A phenylalanine sits on a loop of our target, with the side chains of a small helical binder gathered around its ring. The target is the putative phosphoesterase EDD72_101189 from Bacillaceae, possibly just one domain of it, and the binder is an 84-residue minibinder. Every structure and effect we discuss comes from computation, not experiment.

Here is the target: MKYGIVIYPPREVQDRANALRKRYDSHYSLIPPHITLVDAFEWENISDLTERIEKVAQTIPPFTLKLNKVGTFLPLSPVVYFGFEKNDTIYNLHEKLIHHVLDHEQIFKFTPHLTIAQDLSEQELYDILGRLKMKEYNMEVPVDRIHLCYQLENESWTVYQTFLLKENK

And here is the starting binder: MSEIEQMIEVLKVLLEKVKKKPGARAKRLRKRVELALRALKNGLSMGDPGFDFEDAVEIVKKLVREFFDEFGDDDEILKEFLKQ

Folding the sequences together gives this model.
């Protein structure tokens, strides 16, 4: 079964993302607005997977991301996204999930992002990027939980389990 | 061939060559090549890969260079990729 680990932003951020995603994101109906922590992976023992994720979650305090920019992954991927001010905690969370849940090394650089447009022509994506960069962004994304999701046969994603983060004193 | 498809092809060639090499260093390099290959192939499942293209190219080049340095193997596909 194919799984992924994500953060879901608050309603205000979801609504703003969906205003663009409805028109520009081919995955609009498959998954809500999200920030991917761990890209899709296969796993067999769900009890082992959830136990590993819980252990990581209990080492990470709640934190807040600041949505403050728009970016793209062109030419590698035809994607325009909302980006975030640098936050050490989300990088630590990602690293711990890769190392302690998946037993992998981190090979490629992790870039926290919230996709708002994809699978359009490069010209369309650059036009969207250009218009969105003229605006100022300053939205908070409080994070107190992460979600293990799995993919259904129709390719949509649904939550299997939610894990609360834990405050450090 | 897109740039992602080219990197995937280079990693496939590299993987087949490193699988034939003995020892602990070959085993570690093979695992890193396998992880890189999976990340490029699977990064689009949640809607997009979360990595920078120029960083990805440099990481794949480092894996190829490590293979050449360790084993001295002569492969034209891998050589051509390093020239880019």
């Amino acid at each position: 079964m194919k799984y992924g680990i994500v953060i879901y932003p608050p309603r205000e951020v979801q609504d703003r993302a969906n205003a663009l995603r409805k028109r520009y994101d081919s995955h609009y109906s498959l998954i809500p607005p999200h920030i991917t922590l761990v890209d899709a992976f296969e796993w067999e023992n769900i009890s082992d997977l959830t136990e590993r994720i819980e252990k990581v979650a209990q080492t990470i305090p709640p934190f807040t991301l600041k949505l403050n920019k728009v970016g793209t992954f062109l030419p590698l991927s035809p994607v325009v996204y909302f980006g975030f001010e640098k936050n050490d905690t989300i990088y630590n969370l990602h690293e711990k999930l890769i190392h302690h849940v998946l037993d992998h090394e981190q090979i490629f650089k992790f870039t926290p992002h919230l996709t708002i447009a994809q699978d359009l022509s490069e010209q369309e994506l650059y036009d969207i990027l250009g218009r969105l960069k003229m605006k100022e962004y300053n939205m908070e994304v409080p994070v107190d939980r992460i979600h293990l999701c799995y993919q259904l046969e129709n390719e949509s994603w649904t939550v299997y389990q939610t894990f609360l983060l834990k405050e450090n004193k | 061939m897109s740039e992602i498809e080219q990197m995937i092809e280079v990693l496939k060639v590299l993987l087949e060559k490193v699988k034939k090499k003995p020892g602990a260093r070959a085993k570690r390099l093979r695992k890193r090549v396998e992880l890189a290959l999976r990340a490029l192939k699977n990064g689009l499942s949640m809607g997009d890969p979360g990595f920078d293209f120029e960083d990805a190219v440099e990481i794949v080049k480092k894996l190829v260079r490590e293979f050449f340095d360790e084993f001295g193997d002569d492969d034209e596909i891998l050589k051509e990729f390093l020239k880019q």

That phenylalanine is the target's Phe108. Each edit is made on the best binder so far, the template, and compared with it.

## Trial 1: R32M

In our computational screen, R32M is predicted to leave binding about unchanged. The binder's Arg32, on helix 2, rests against the target's Glu105 and Ile107, whereas methionine finds no lasting partner. Meanwhile, the binder's Asp52 gains a salt bridge to the target's Lys109, and its Asp55 packs against that lysine, which may offset the loss. We keep arginine.

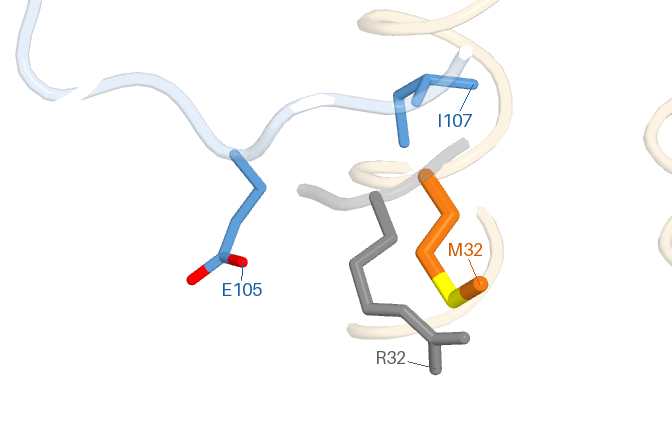
R32M near Glu105 and Ile107, with the old side chain gray, the new one orange and target residues blue. In every panel, a dashed line is a polar contact in that particular model; the discussion ignores those that don't recur across predictions.

## Trial 2: A36P

For A36P, predicted binding to the target is lower. The binder's Ala36, on helix 2, lies against the target's Phe108; with proline, the complex cannot be modelled reliably. Proline lacks the backbone hydrogen a helix needs, so it probably distorts this stretch. Alanine stays.

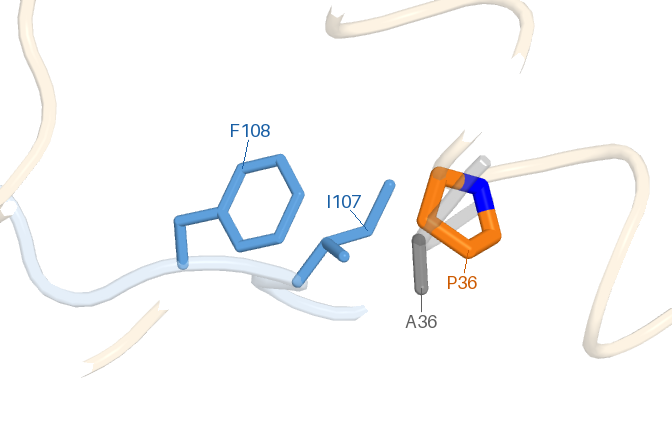
A36P beside the target's Ile107 and Phe108.

## Trial 3: G50L

The G50L variant shows essentially unchanged binding in the model. Gly50, in the binder's loop between helices 2 and 3, makes a backbone-to-backbone hydrogen bond with the target's Thr111. Leucine loses that bond and only grazes the target's Lys109. Nearby, the binder's Pro49 gains the target's Phe73, while its Asp48 leaves the target's Val79. The loop seems to trade contacts without net benefit, and the template stands.

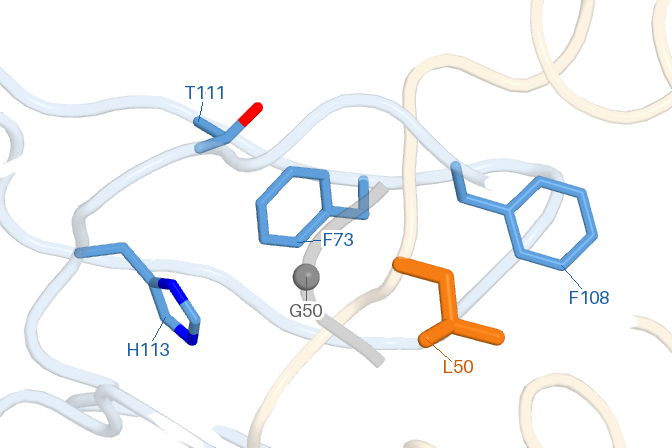
G50L with the target's Phe73, Phe108, Thr111 and His113.

## Trial 4: L40N

Computed for L40N: weaker binding to the target. The binder's Leu40, on helix 2, packs against the target's Phe108, and the asparagine variant has no dependable placement. A short polar amide is presumably a poor substitute for hydrocarbon beside an aromatic ring. We retain leucine.

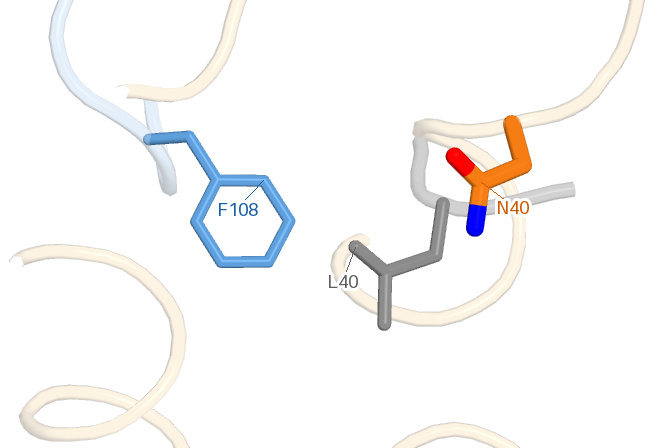
L40N, laid onto the earlier design's pose, beside the target's Phe108.

## Trial 5: L35F

With L35F, the binder's predicted affinity for the target falls. Its Leu35, also on helix 2, fits against the target's His104 and Ile107. With phenylalanine, the model settles on no convincing complex. Both side chains are hydrophobic, so shape is the likely problem: a broad, rigid ring may not fit where leucine does. The edit is dropped.

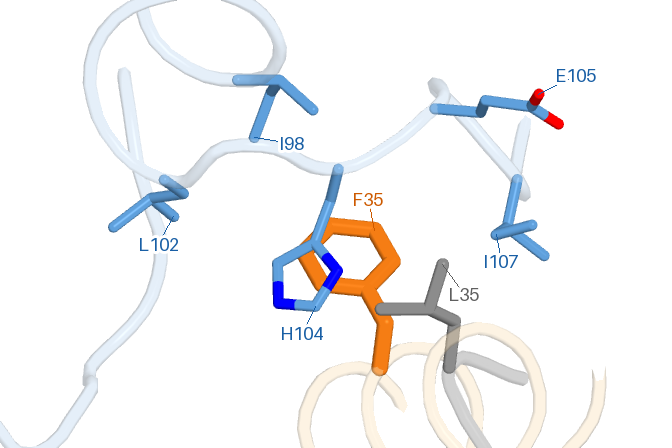
L35F among the target's Ile98, Leu102, His104, Glu105 and Ile107.

## Trial 6: L40Q

When introduced into this binder, L40Q is predicted to impair binding. Again we replace the leucine that touches the target's Phe108, and again the binder's position becomes uncertain. Glutamine reaches farther than asparagine, so their shared result points to polarity more than length. Leucine remains.

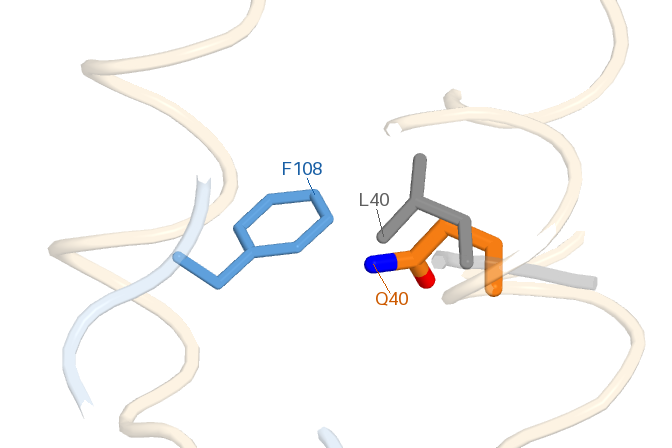
L40Q next to the target's Phe108.

## Trial 7: G50S

Our screen predicts that G50S strengthens binding. Serine keeps the backbone hydrogen bond that glycine makes with the target's Thr111. It also packs against the target's Thr36 and Phe110, and hydrogen-bonds to the target's Asp39 through both backbone and side chain. A small hydroxyl group appears to suit this polar spot, where leucine brought no benefit.

Elsewhere, the binder's Glu3, Asn42 and Asp48 gain packing on the target's Leu76, Ala40 and Thr115, respectively. The binder's Met46 loses a backbone hydrogen bond to the target's His34, and Asp48 parts from the target's Val79. G50S enters the template.

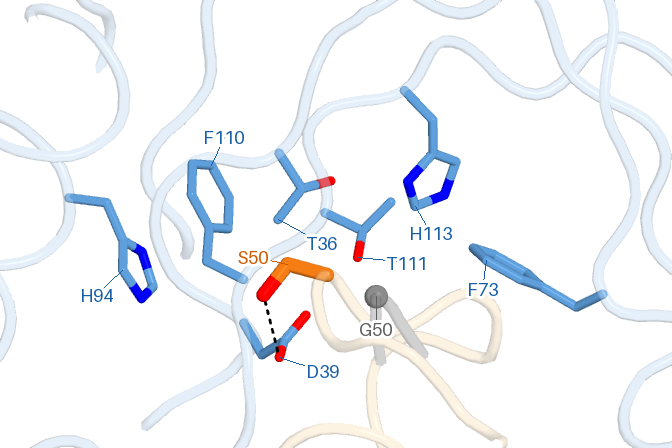
G50S amid the target's Thr36, Asp39, Phe73, His94, Phe110, Thr111 and His113.

## Trial 8: S45P

For S45P, modelled binding is higher. Ser45, in the same binder loop, touches the target's Lys2; proline keeps that contact and adds the target's Ala40. The binder's Asn42 forms a backbone-to-backbone hydrogen bond with that alanine, and its Asp48 regains the target's Val79, although its Met46 lets go of the target's Asp39 and Ala40. Proline restricts the backbone, which may hold this loop in a useful shape. We carry S45P forward.

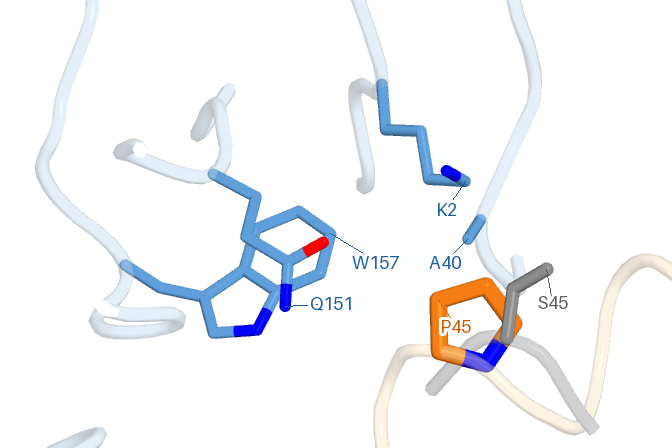
S45P with the target's Lys2, Ala40, Gln151 and Trp157.

## Trial 9: A36Q

The A36Q variant shows much poorer predicted binding. The binder's alanine contact with the target's Phe108 gives way to a complex we cannot trust. Glutamine is comfortable in helices, so helix breaking cannot readily explain both edits here. More likely, this position has room for little beyond a methyl group. We keep the template.

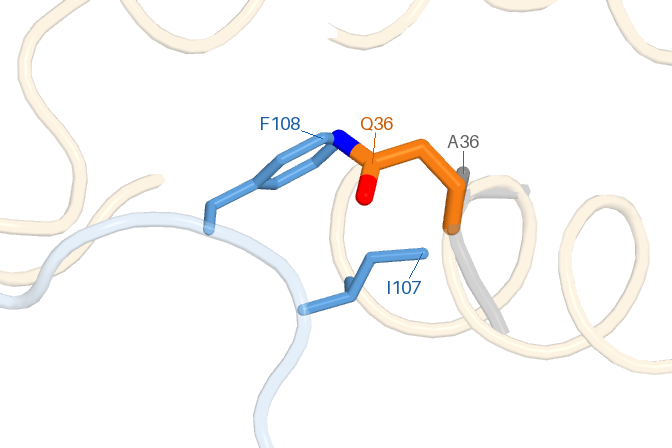
A36Q, laid onto the earlier design's pose, near the target's Ile107 and Phe108.

## Trial 10: D52T

Computed for D52T: far weaker binding. Asp52, late in the binder's loop, packs against the target's Lys109 and shares a backbone hydrogen bond with it. The threonine variant yields no reliable arrangement. Losing a negative charge near lysine could matter, as could threonine's branching next to the backbone; we cannot separate the two. Aspartate stays.

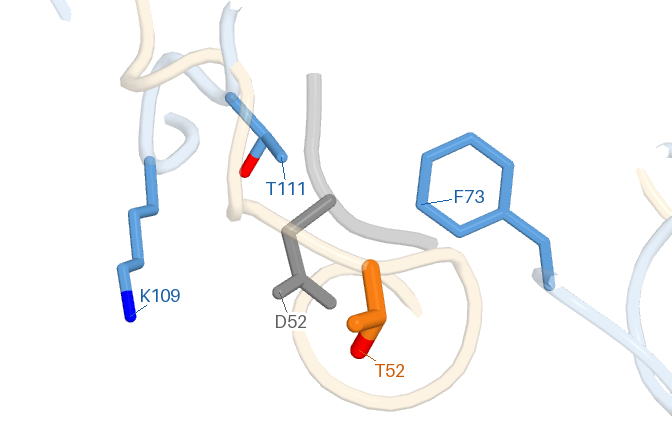
D52T, laid onto the earlier design's pose, with the target's Phe73, Lys109 and Thr111.

## Trial 11: F53A

With F53A, the binder's computed affinity falls sharply. Its Phe53, on helix 3, spans the target's Phe73, Leu76 and Ser77, while alanine reaches only Leu76. The binder's Pro45 and Asp52 also lose their packing on the target's Lys2 and Lys109, respectively. The ring seems to cover a largely hydrophobic patch and steady the neighbouring loop, and we leave it in place.

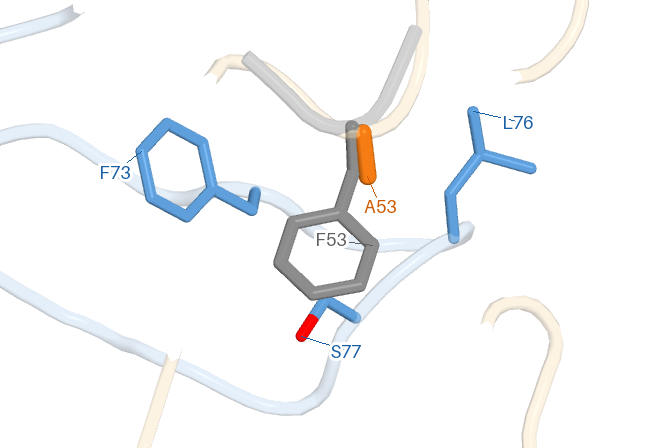
F53A facing the target's Phe73, Leu76 and Ser77.

## Trial 12: R38N

Introducing R38N is expected to impair binding severely. From helix 2, the binder's Arg38 both packs against and hydrogen-bonds to the target's His104. Asparagine holds no persistent contact with the target. It can form hydrogen bonds too, but probably lacks the reach. We keep arginine.

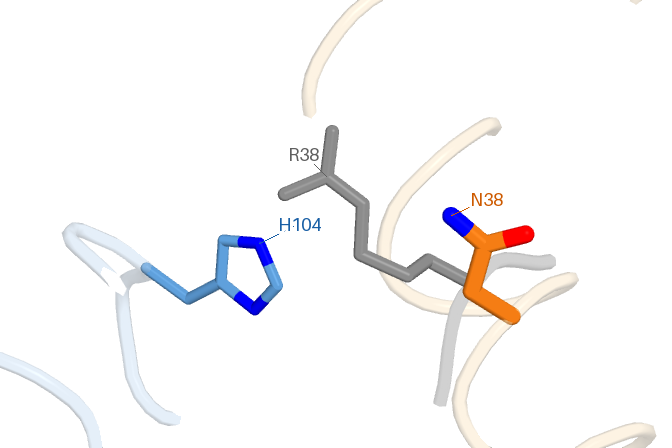
R38N near the target's His104.

## Trial 13: E3L

In our computational screen, E3L is predicted to strengthen binding. The binder's Glu3, on helix 1, leans on the target's Leu76, and leucine does the same. The partner is unchanged, but a charged group gives way to a nonpolar one, plausibly a better match. The binder's Asp52 also gains packing on the target's Thr111. E3L joins the template.

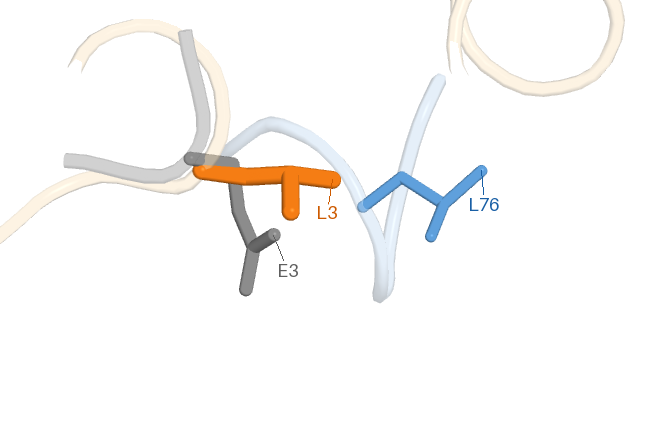
E3L against the target's Leu76.

## Trial 14: I4Q

For I4Q, predicted binding is much lower. The binder's Ile4, on helix 1, touched the target's Leu76 in the starting design, but has no consistent target contact in this template. Neither does glutamine, so direct contacts do not explain the result.

Farther away, the binder's Met46 shifts from the target's Val6 to Asp39 and Ala40, and its Asp52 loses the target's Thr111. Perhaps isoleucine supports the packing of the binder's own helices. We retain it.

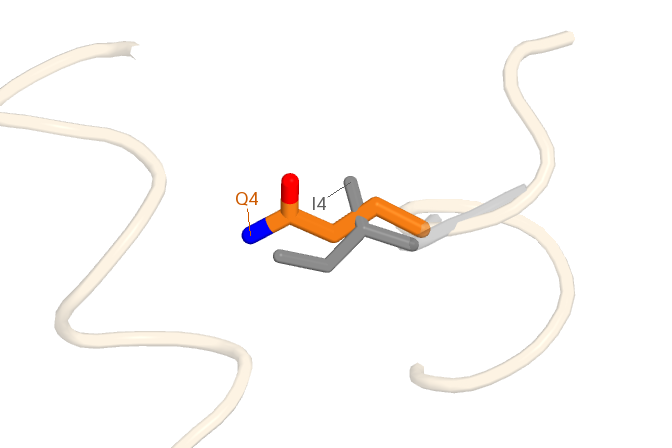
I4Q, with no target residue close enough to be drawn.

## Trial 15: A56V

The A56V variant shows far poorer binding in the model. At this position on the binder's helix 3, alanine and valine both touch the target's Phe108. With valine, however, the binder's Asn42 loses its backbone hydrogen bond to the target's Ala40, and the binder's Met46 and Asp52 change contacts just as in the previous trial. The extra bulk may nudge the binder out of position. Alanine stays.

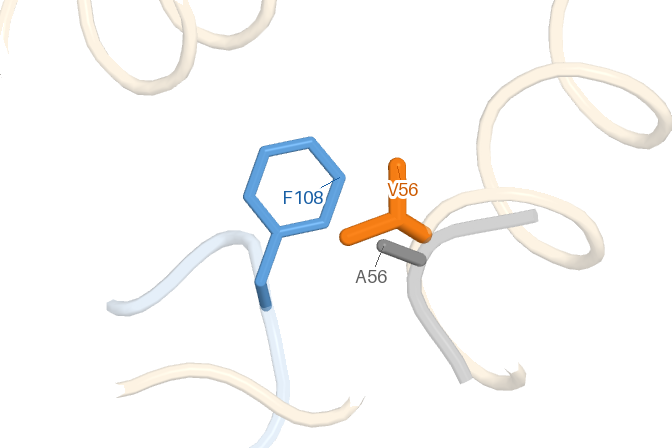
A56V against the target's Phe108.

## What the target wants

The best design carries E3L/S45P/G50S. It is predicted to bind far better than the start, and its interface is modelled with confidence.

Its sequence is: MSLIEQMIEVLKVLLEKVKKKPGARAKRLRKRVELALRALKNGLPMGDPSFDFEDAVEIVKKLVREFFDEFGDDDEILKEFLKQ

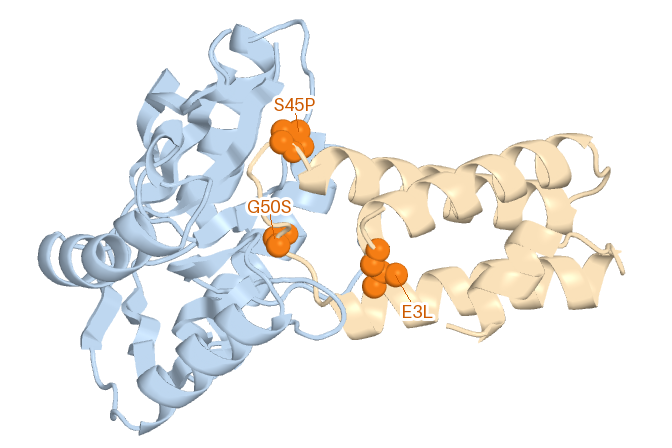
The final complex, with the target pale blue, the binder pale orange and the side chains that differ from the start as orange spheres.

The predictions favor a close, nonpolar fit around the target's Phe108, with small alanines at binder positions 36 and 56 and leucine at 40. The binder's Ala39, Phe51 and Ile59 complete that surround, though they go untested. Toward the target's His104, they favor the binder's Leu35 and the long reach of its Arg38. At the target's Leu76, they favor the binder's nonpolar Leu3 and aromatic Phe53, with Ile4 preserved nearby.

In the binder's loop, they favor proline at 45, serine at 50 for hydrogen bonds to the target's Asp39 and Thr111, and aspartate at 52 beside the target's Lys109. The binder's Met46 and Asp48, also untested, supply hydrophobic packing and hydrogen bonds, respectively.

On the binder, the predictions argue against added bulk at 35, 36 and 56, proline at 36, polar amides at 4 and 40, threonine at 52, and shortening the side chains at 38 and 53.